Reshaping an antibody against bacterial thioredoxin

This site on bacterial thioredoxin asks an antibody to solve two chemical problems at once. One part is a greasy surface of prolines, methionine and leucine, which offers few handles for hydrogen bonds. Beside it lie acidic and basic side chains, which are costly to pull out of water unless the binder supplies polar partners. A design has to cover the first kind of surface while satisfying the second.

The target sequence is: MTDTQQIITLNQDNFDSTISQGVTLVDFYADWCGPCRMLTPVLEEIVKVMAGKLRVGKVDIDANQKIAGTFSVTSVPTMILFKDGKEVNRLVGLRDLDGLKQFVSTVI

The starting antibody Fv is: VH: EVQLQQSGPELVKPGASVKISCKASGYDFTQYNMNWMKQSPEKSLEWIGEISPSKGKATDNQKFKAKATLTVDKSSSTAYMQLKSLTSEDSAVYYCARGITIYWGQGTSVTVSS VL: DIVLTQSPASLAVSLGQRATISCRASESLLAMGFNMLQWYQQKPGQPPKVLIYAATWIVSGVPARFSGSGSGTDFSLNIHPVEEDDIAMYFCQQAKKRQLTFGGGTKLEIK

Predicted starting complex, target first:
Amino acid sequence: MTDTQQIITLNQDNFDSTISQGVTLVDFYADWCGPCRMLTPVLEEIVKVMAGKLRVGKVDIDANQKIAGTFSVTSVPTMILFKDGKEVNRLVGLRDLDGLKQFVSTVI
Amino acid sequence: EVQLQQSGPELVKPGASVKISCKASGYDFTQYNMNWMKQSPEKSLEWIGEISPSKGKATDNQKFKAKATLTVDKSSSTAYMQLKSLTSEDSAVYYCARGITIYWGQGTSVTVSS
Amino acid sequence: DIVLTQSPASLAVSLGQRATISCRASESLLAMGFNMLQWYQQKPGQPPKVLIYAATWIVSGVPARFSGSGSGTDFSLNIHPVEEDDIAMYFCQQAKKRQLTFGGGTKLEIK
């Protein structure tokens, strides 16, 4: 198992450095969010399929309210796509693997 | 790859307590909540609760709140469930499962007999 | 709590035929336009294995003969063609509420 095949838990300490270079997909979630829980297997799949092209991170909005506020995340799940530290697209709600591949393809 | 290794079978007397372990390997233990399920001899499944390793916080099914206590040890990548005041109704196979229940431990049989 | 009622409790099917397992929820499982329902297979002596998320999204590596359908309160798991390897218990599970609940299970046998 390598870091490129894992979802990265993001917090105030590592958020900026993680999104700063390359393409990073960030999942904003909460433990009380049923749809968020359903999204996790899809994220595990895309991190493997897109290894080397995409980092995948996740942010618990309850534990990281400042980060969620910075990006105006008001509903979960919200996925934000970053390129070289800049938000380039976002997606609210669930997608299956093909939908998520299509979403990230807008940047890769 | 991802493995959840549970502790072995328990044969215990009514009124006793048991502590079941679930050792995780092949992933960052703090990335996913750990769920616990009970499967009765009739094969029905019941969710006991989940625990966040990063927060150390459990959310319990109200039915099991007085019965089960969920904990984690981050340094050993191990989740624990303690069952107390055991009765025959607690005889079951207990599972840990990562996240939304994709990876399951092999199960721990608990038999409560006098 | 959301109650999931599976039917039938037991099903015997000839090899190569279709097996259909029903799961009915006591309230709609839609959340954000998606059905919060999973299907599991459990073979004797083994832990459950997830087959399908969101009612219809087949998990990578699960054989194409498995499919899910339905929405709202009525869902089905279909297996076609049934193979010997499919002898197992099958469960539905909802994840709409934080309080997870499971159907009572359906035992699939080869006739």

Numbering runs sequentially along each chain and follows no antibody scheme. Binder residues carry a VH or VL label, and unlabelled residues belong to the target. Nothing here is measured in a lab: every structure and every outcome is computed.

In the starting model, VL covers most of the greasy surface, including P35, M38 and L94, and its R98 lies against the target's D31 and W32. VH supplies the salt bridges, from VH K55 to D31 and D60 and from VH R98 to E44. Each mutant is built on the current lead, the best design so far, and compared with it.

The first mutant, VH S54Y in CDR-H2, comes out far ahead in the prediction. The serine has no steady contact with the target, whereas the tyrosine packs against T9, D60 and A63 and hydrogen bonds to N64. Its neighbor VH K55 also settles against D60 and A63. Tyrosine probably suits this partly polar patch because its ring covers surface the serine cannot reach while its hydroxyl offers a polar partner. This mutant becomes the current lead.

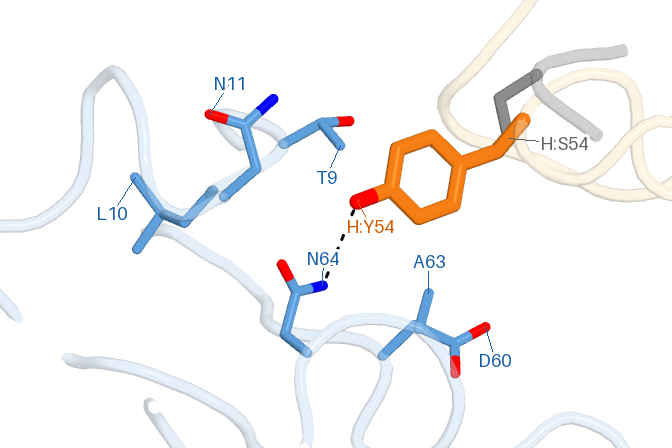
VH S54Y is shown near target T9, D60, A63 and N64, with the old side chain in gray, the new one in orange and target residues in blue. Dashes in these pictures mark polar contacts in a single prediction; the text counts only contacts that most of the models share.

With VL R98P in CDR-L3, computed binding goes down sharply. The arginine rests against D31 and W32, and its backbone hydrogen bonds to R37. Proline keeps that bond but leaves D31 and W32 behind, and the neighboring VL K97 loses its own backbone bond to R37. A new salt bridge from VH E50 to R37 does not rescue the design. The arginine side chain seems to supply something important, though proline may also strain the loop. VL R98 stays.

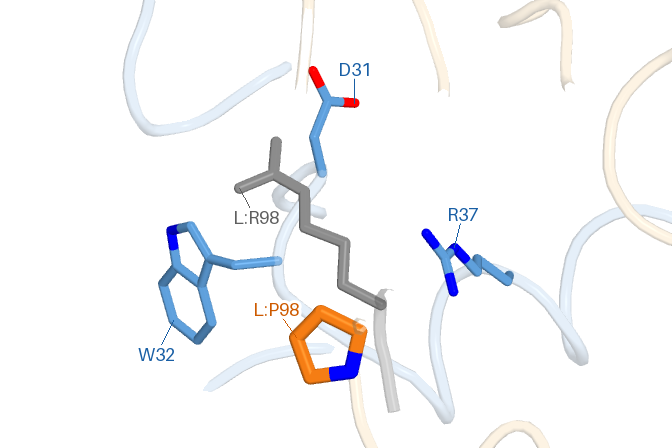
VL R98P is shown with target D31, W32 and R37.

VL M36L, in CDR-L1, ranks better. The methionine touches P35, M38 and L94, and the leucine keeps only P35 and M38, while VH I100 and VH I102 slip off P41. Lost contacts do not explain a gain. One possibility is that leucine, equally greasy but less flexible, gives up less freedom when it settles onto the helix. The mutation joins the current lead.

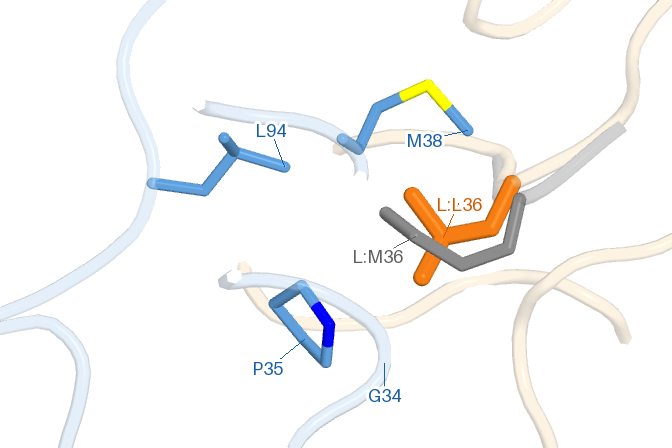
VL M36L is shown with target G34, P35, M38 and L94.

The framework mutation VL Y53L leaves the prediction about level. Tyrosine lies across M38 and P41, and leucine reaches only P41. Elsewhere VH I100 regains P41 and VL R98 hydrogen bonds to the backbone of D31, while VL A95 loses its backbone bond to R37. These shifts may cancel, and an aromatic ring appears optional here. The current lead keeps its tyrosine.

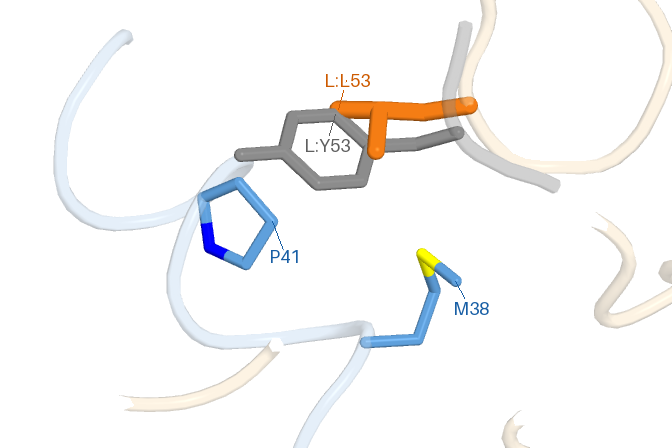
VL Y53L is shown with target M38 and P41.

A double mutant, VH Y32W with VL F34M, falls far behind in the prediction. In CDR-H1, VH Y32 packs against T40 and E44 and hydrogen bonds to E44. Tryptophan keeps the packing and reaches I7, but the hydrogen bond is gone. In CDR-L1, VL F34 covers L94, R95 and D96, of which methionine retains only L94. Covering a carboxylate while removing its partner is a plausible cost, but this mutant cannot divide the blame between its mutations. Both are dropped.

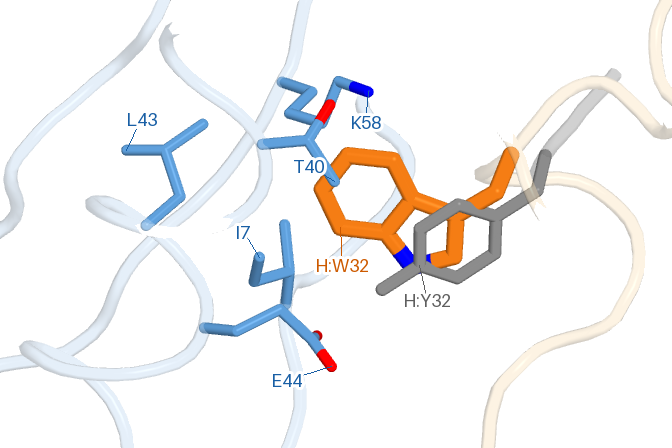
VH Y32W is shown with target I7, T40, L43, E44 and K58.

VH Y32V on its own ranks worse. The short valine only grazes T40 and E44 and has no hydroxyl to offer the glutamate. Small shifts elsewhere both add and remove packing. Since tryptophan also lacks the bond to E44, a reasonable inference is that this position favors tyrosine's combination of a ring and a well-placed hydrogen bond donor. The current lead is unchanged.

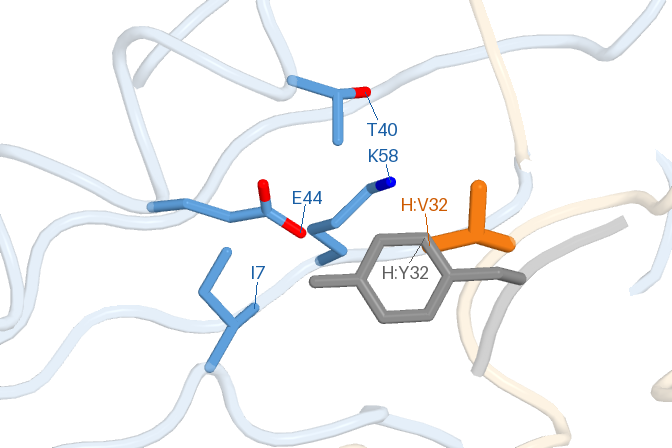
VH Y32V is shown with target I7, T40, E44 and K58.

VL K97M, in CDR-L3, makes no real difference to computed binding. Lysine and methionine both hydrogen bond to R37 through their backbone, and no other contact changes. A main-chain interaction can survive a change of side chain, which probably explains why the charge is dispensable. The mutation is not carried forward.

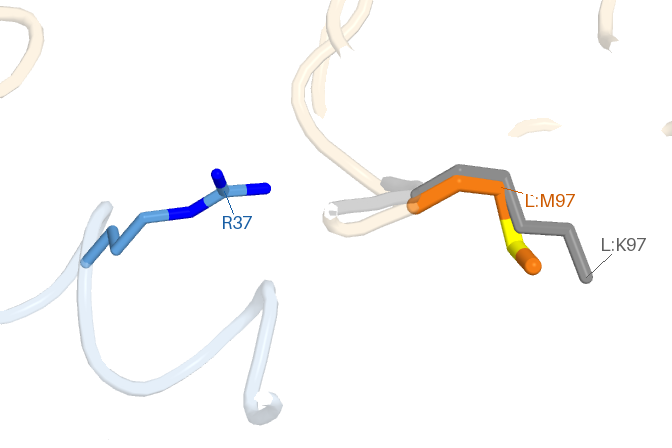
VL K97M is shown with target R37.

Pairing VH I102T with VL K96L comes out ahead in the prediction. In the current lead, VH I102 in CDR-H3 has no steady target contact, and threonine makes none either. VL position 96 in CDR-L3 merely brushes G34 as either lysine or leucine. The one visible gain is that VH I100 packs against P41 again. The effect may be indirect, through how the loops sit, but the contacts settle neither the cause nor which mutation matters. Both enter the current lead.

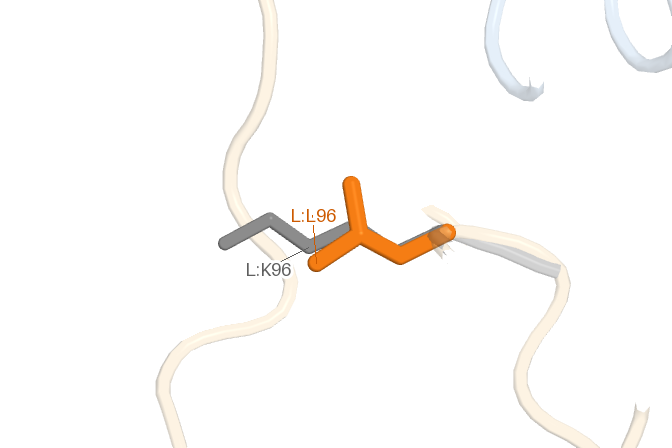
VL K96L is shown with no target residue close enough to be drawn.

Computed binding goes down with VL A95L in CDR-L3. The alanine's backbone hydrogen bonds to R37. Leucine trades that bond for packing against M38, and VL W57 loses its own contact with M38. The larger side chain likely crowds a spot that its neighbors already fill and nudges the loop out of position. The alanine is retained.

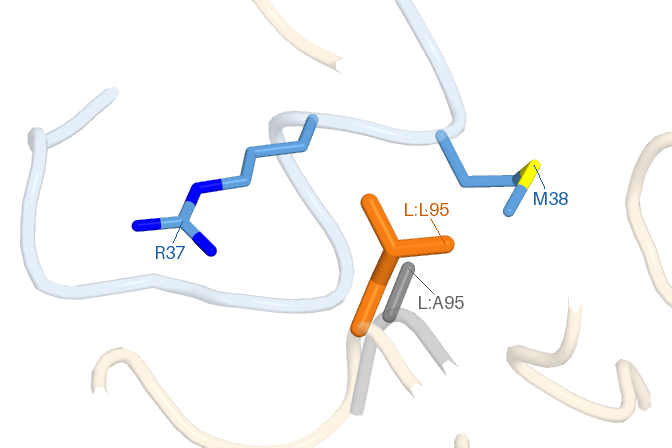
VL A95L is shown with target R37 and M38.

VH Y54S, which restores the starting serine, ranks worse. The packing against T9, D60 and A63 disappears along with the hydrogen bond to N64, and VH K55 stops packing against D60 and A63. This mirrors the first mutant and supports the idea that the tyrosine both grips the target and helps position its neighbor. VH Y54 remains in the current lead.

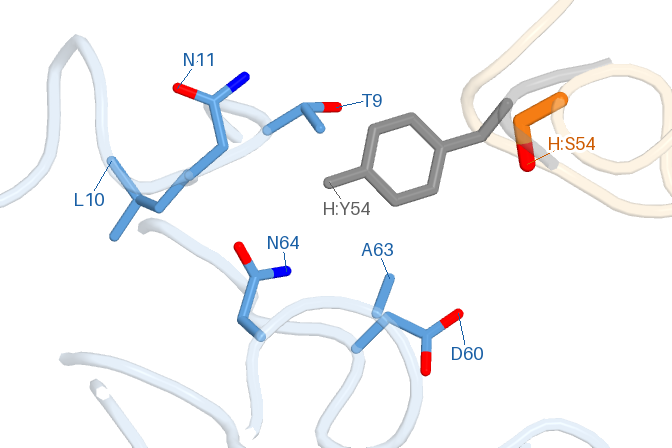
VH Y54S is shown with target T9, D60, A63 and N64.

VH Y32H together with VH S52R lands far behind in the prediction. Histidine hardly touches E44 and K58, giving up the tyrosine's packing and hydrogen bond. In CDR-H2, the serine that only skims D31 becomes an arginine that packs against it and forms salt bridges with D31 and D60. Meanwhile VH N33 loses its hydrogen bond to D31, VH Q31 loses its bond to the I7 backbone, and VH Y54 comes off D60. The damage could come from losing VH Y32, from crowding acids that VH K55 already serves, or from both. Neither mutation is kept.

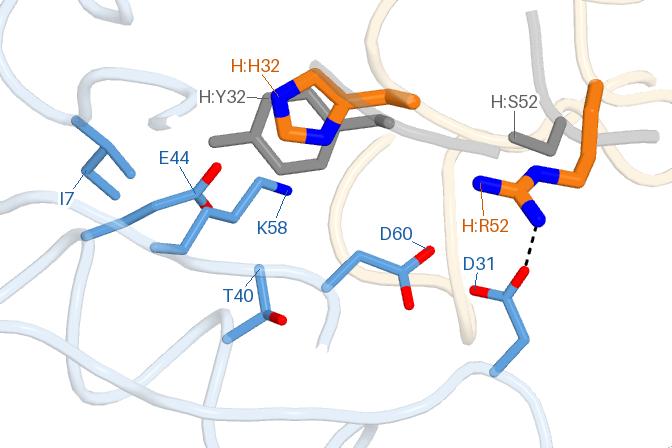
VH Y32H and VH S52R are shown with target I7, D31, T40, E44, K58 and D60.

The combination of VH Y54G and VH R98Y ranks far worse. Glycine makes none of the tyrosine's contacts with T9, D60, A63 and N64, and VH K55 again loses its packing. In CDR-H3, the salt bridge from VH R98 to E44 becomes a hydrogen bond from an uncharged tyrosine. The serine reversion suggests that losing VH Y54 accounts for some of the drop. Leaving E44 without its countercharge may add to it, but that mutation is not tested alone. The current lead stands.

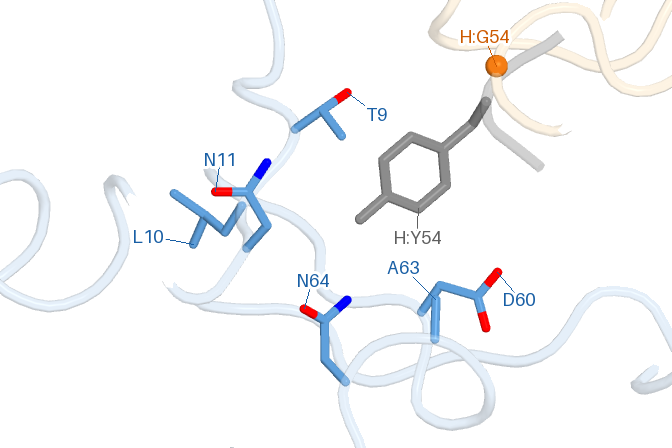
VH Y54G is shown with target T9, D60, A63 and N64.

For VL A54W in CDR-L2, the ranking holds about steady. Alanine touches only M38, whereas tryptophan packs against M38, V42, L94, R95 and D96 and hydrogen bonds to the M38 backbone. However, VL W57 gives up M38 and D96 and shifts toward P41, which VH I100 leaves. The new ring seems largely to take over surface that was already covered, so its many contacts bring no net predicted gain. It is not adopted.

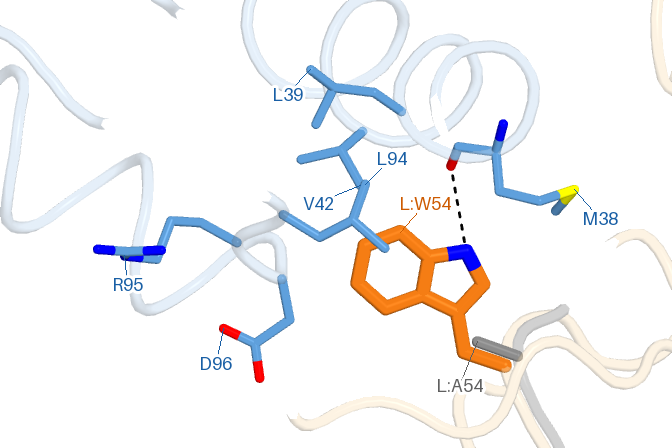
VL A54W is shown with target M38, V42, L94, R95 and D96.

VL F34G also ranks about the same. Removing the ring gives up packing against L94, R95 and D96, leaving only a glancing touch on L94. In exchange, VL M32 swaps its packing against L94 for a backbone-to-backbone hydrogen bond with it, and VL L36 reaches G34, so the loop may compensate by resettling. This tolerance makes VH Y32W the likelier culprit in the earlier pairing with VL F34M, although glycine and methionine need not behave alike. The phenylalanine stays.

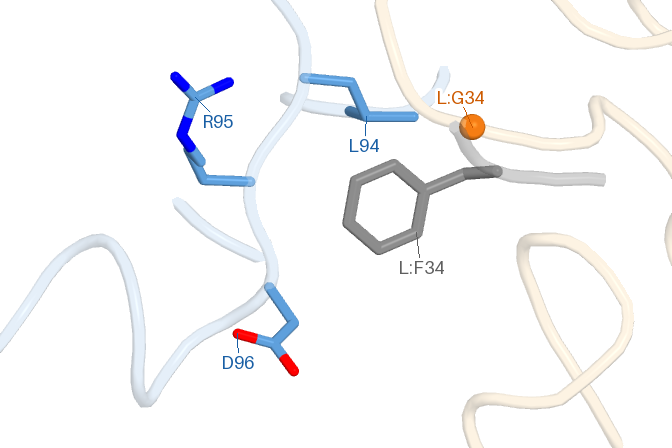
VL F34G is shown with target L94, R95 and D96.

VL R98Y sends computed binding steeply down. Tyrosine preserves the packing against D31 and W32 and the backbone bond to R37, and even adds packing against R37, so the contacts do not explain the loss. Taken with the proline mutant, the result suggests a need for arginine's particular chemistry. Its positive charge could complement the acidic D31 and the aromatic face of W32, although no salt bridge appears in the model. The mutation is discarded.

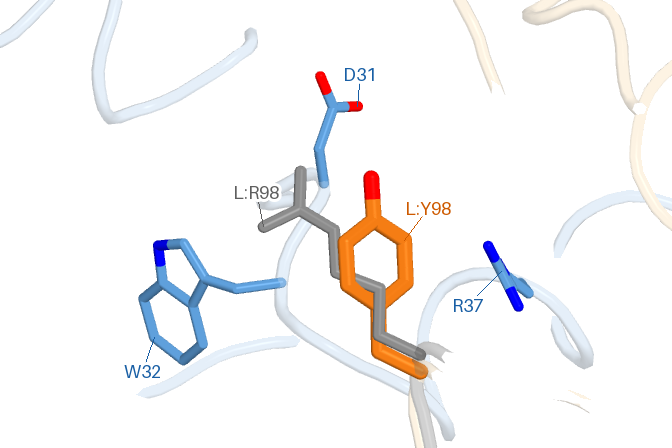
VL R98Y is shown with target D31, W32 and R37.

The best design overall carries VH S54Y, VH I102T, VL M36L and VL K96L. It ranks far better than the start and its interface is predicted with confidence, though whether it really binds is unknown.

Its sequence is: VH: EVQLQQSGPELVKPGASVKISCKASGYDFTQYNMNWMKQSPEKSLEWIGEISPYKGKATDNQKFKAKATLTVDKSSSTAYMQLKSLTSEDSAVYYCARGITTYWGQGTSVTVSS VL: DIVLTQSPASLAVSLGQRATISCRASESLLAMGFNLLQWYQQKPGQPPKVLIYAATWIVSGVPARFSGSGSGTDFSLNIHPVEEDDIAMYFCQQALKRQLTFGGGTKLEIK

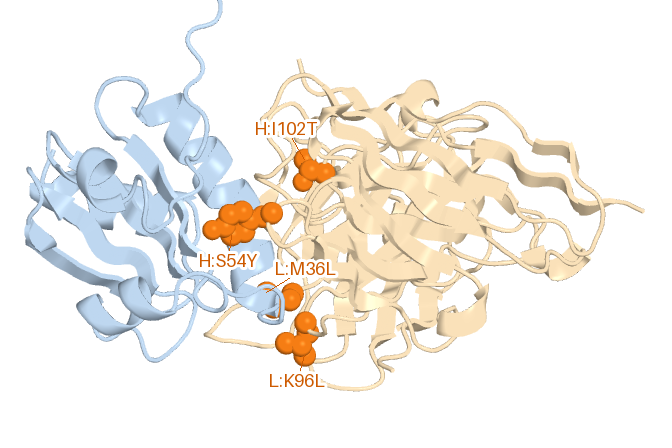
The whole final complex is shown with the target in pale blue, the binder in pale orange and the side chains that differ from the start as orange spheres.

Against this target, the predictions favor a few well-matched side chains at the polar parts of the site. The clearest are tyrosine at VH 54, to cover T9, D60 and A63 and bond to N64, tyrosine at VH 32, to lie against T40 and bond to E44, and arginine at VL 98, beside D31 and W32. The salt bridges from VH K55 and VH R98 also look worth keeping, though neither is tested in isolation.

Over the greasy surface, the predictions favor leucine at VL 36 against P35 and M38, and a small residue at VL 95, where CDR-L3 meets R37 through its backbone. VH T102 and VL L96 are favored as a pair. VL positions 34, 53, 54 and 97 tolerate at least one quite different side chain. The changes to avoid are replacing either key tyrosine or VL R98, and adding bulk at VL 95. Extra contacts alone are a poor guide to predicted binding here, especially when they displace a neighbor or come at the price of a hydrogen bond.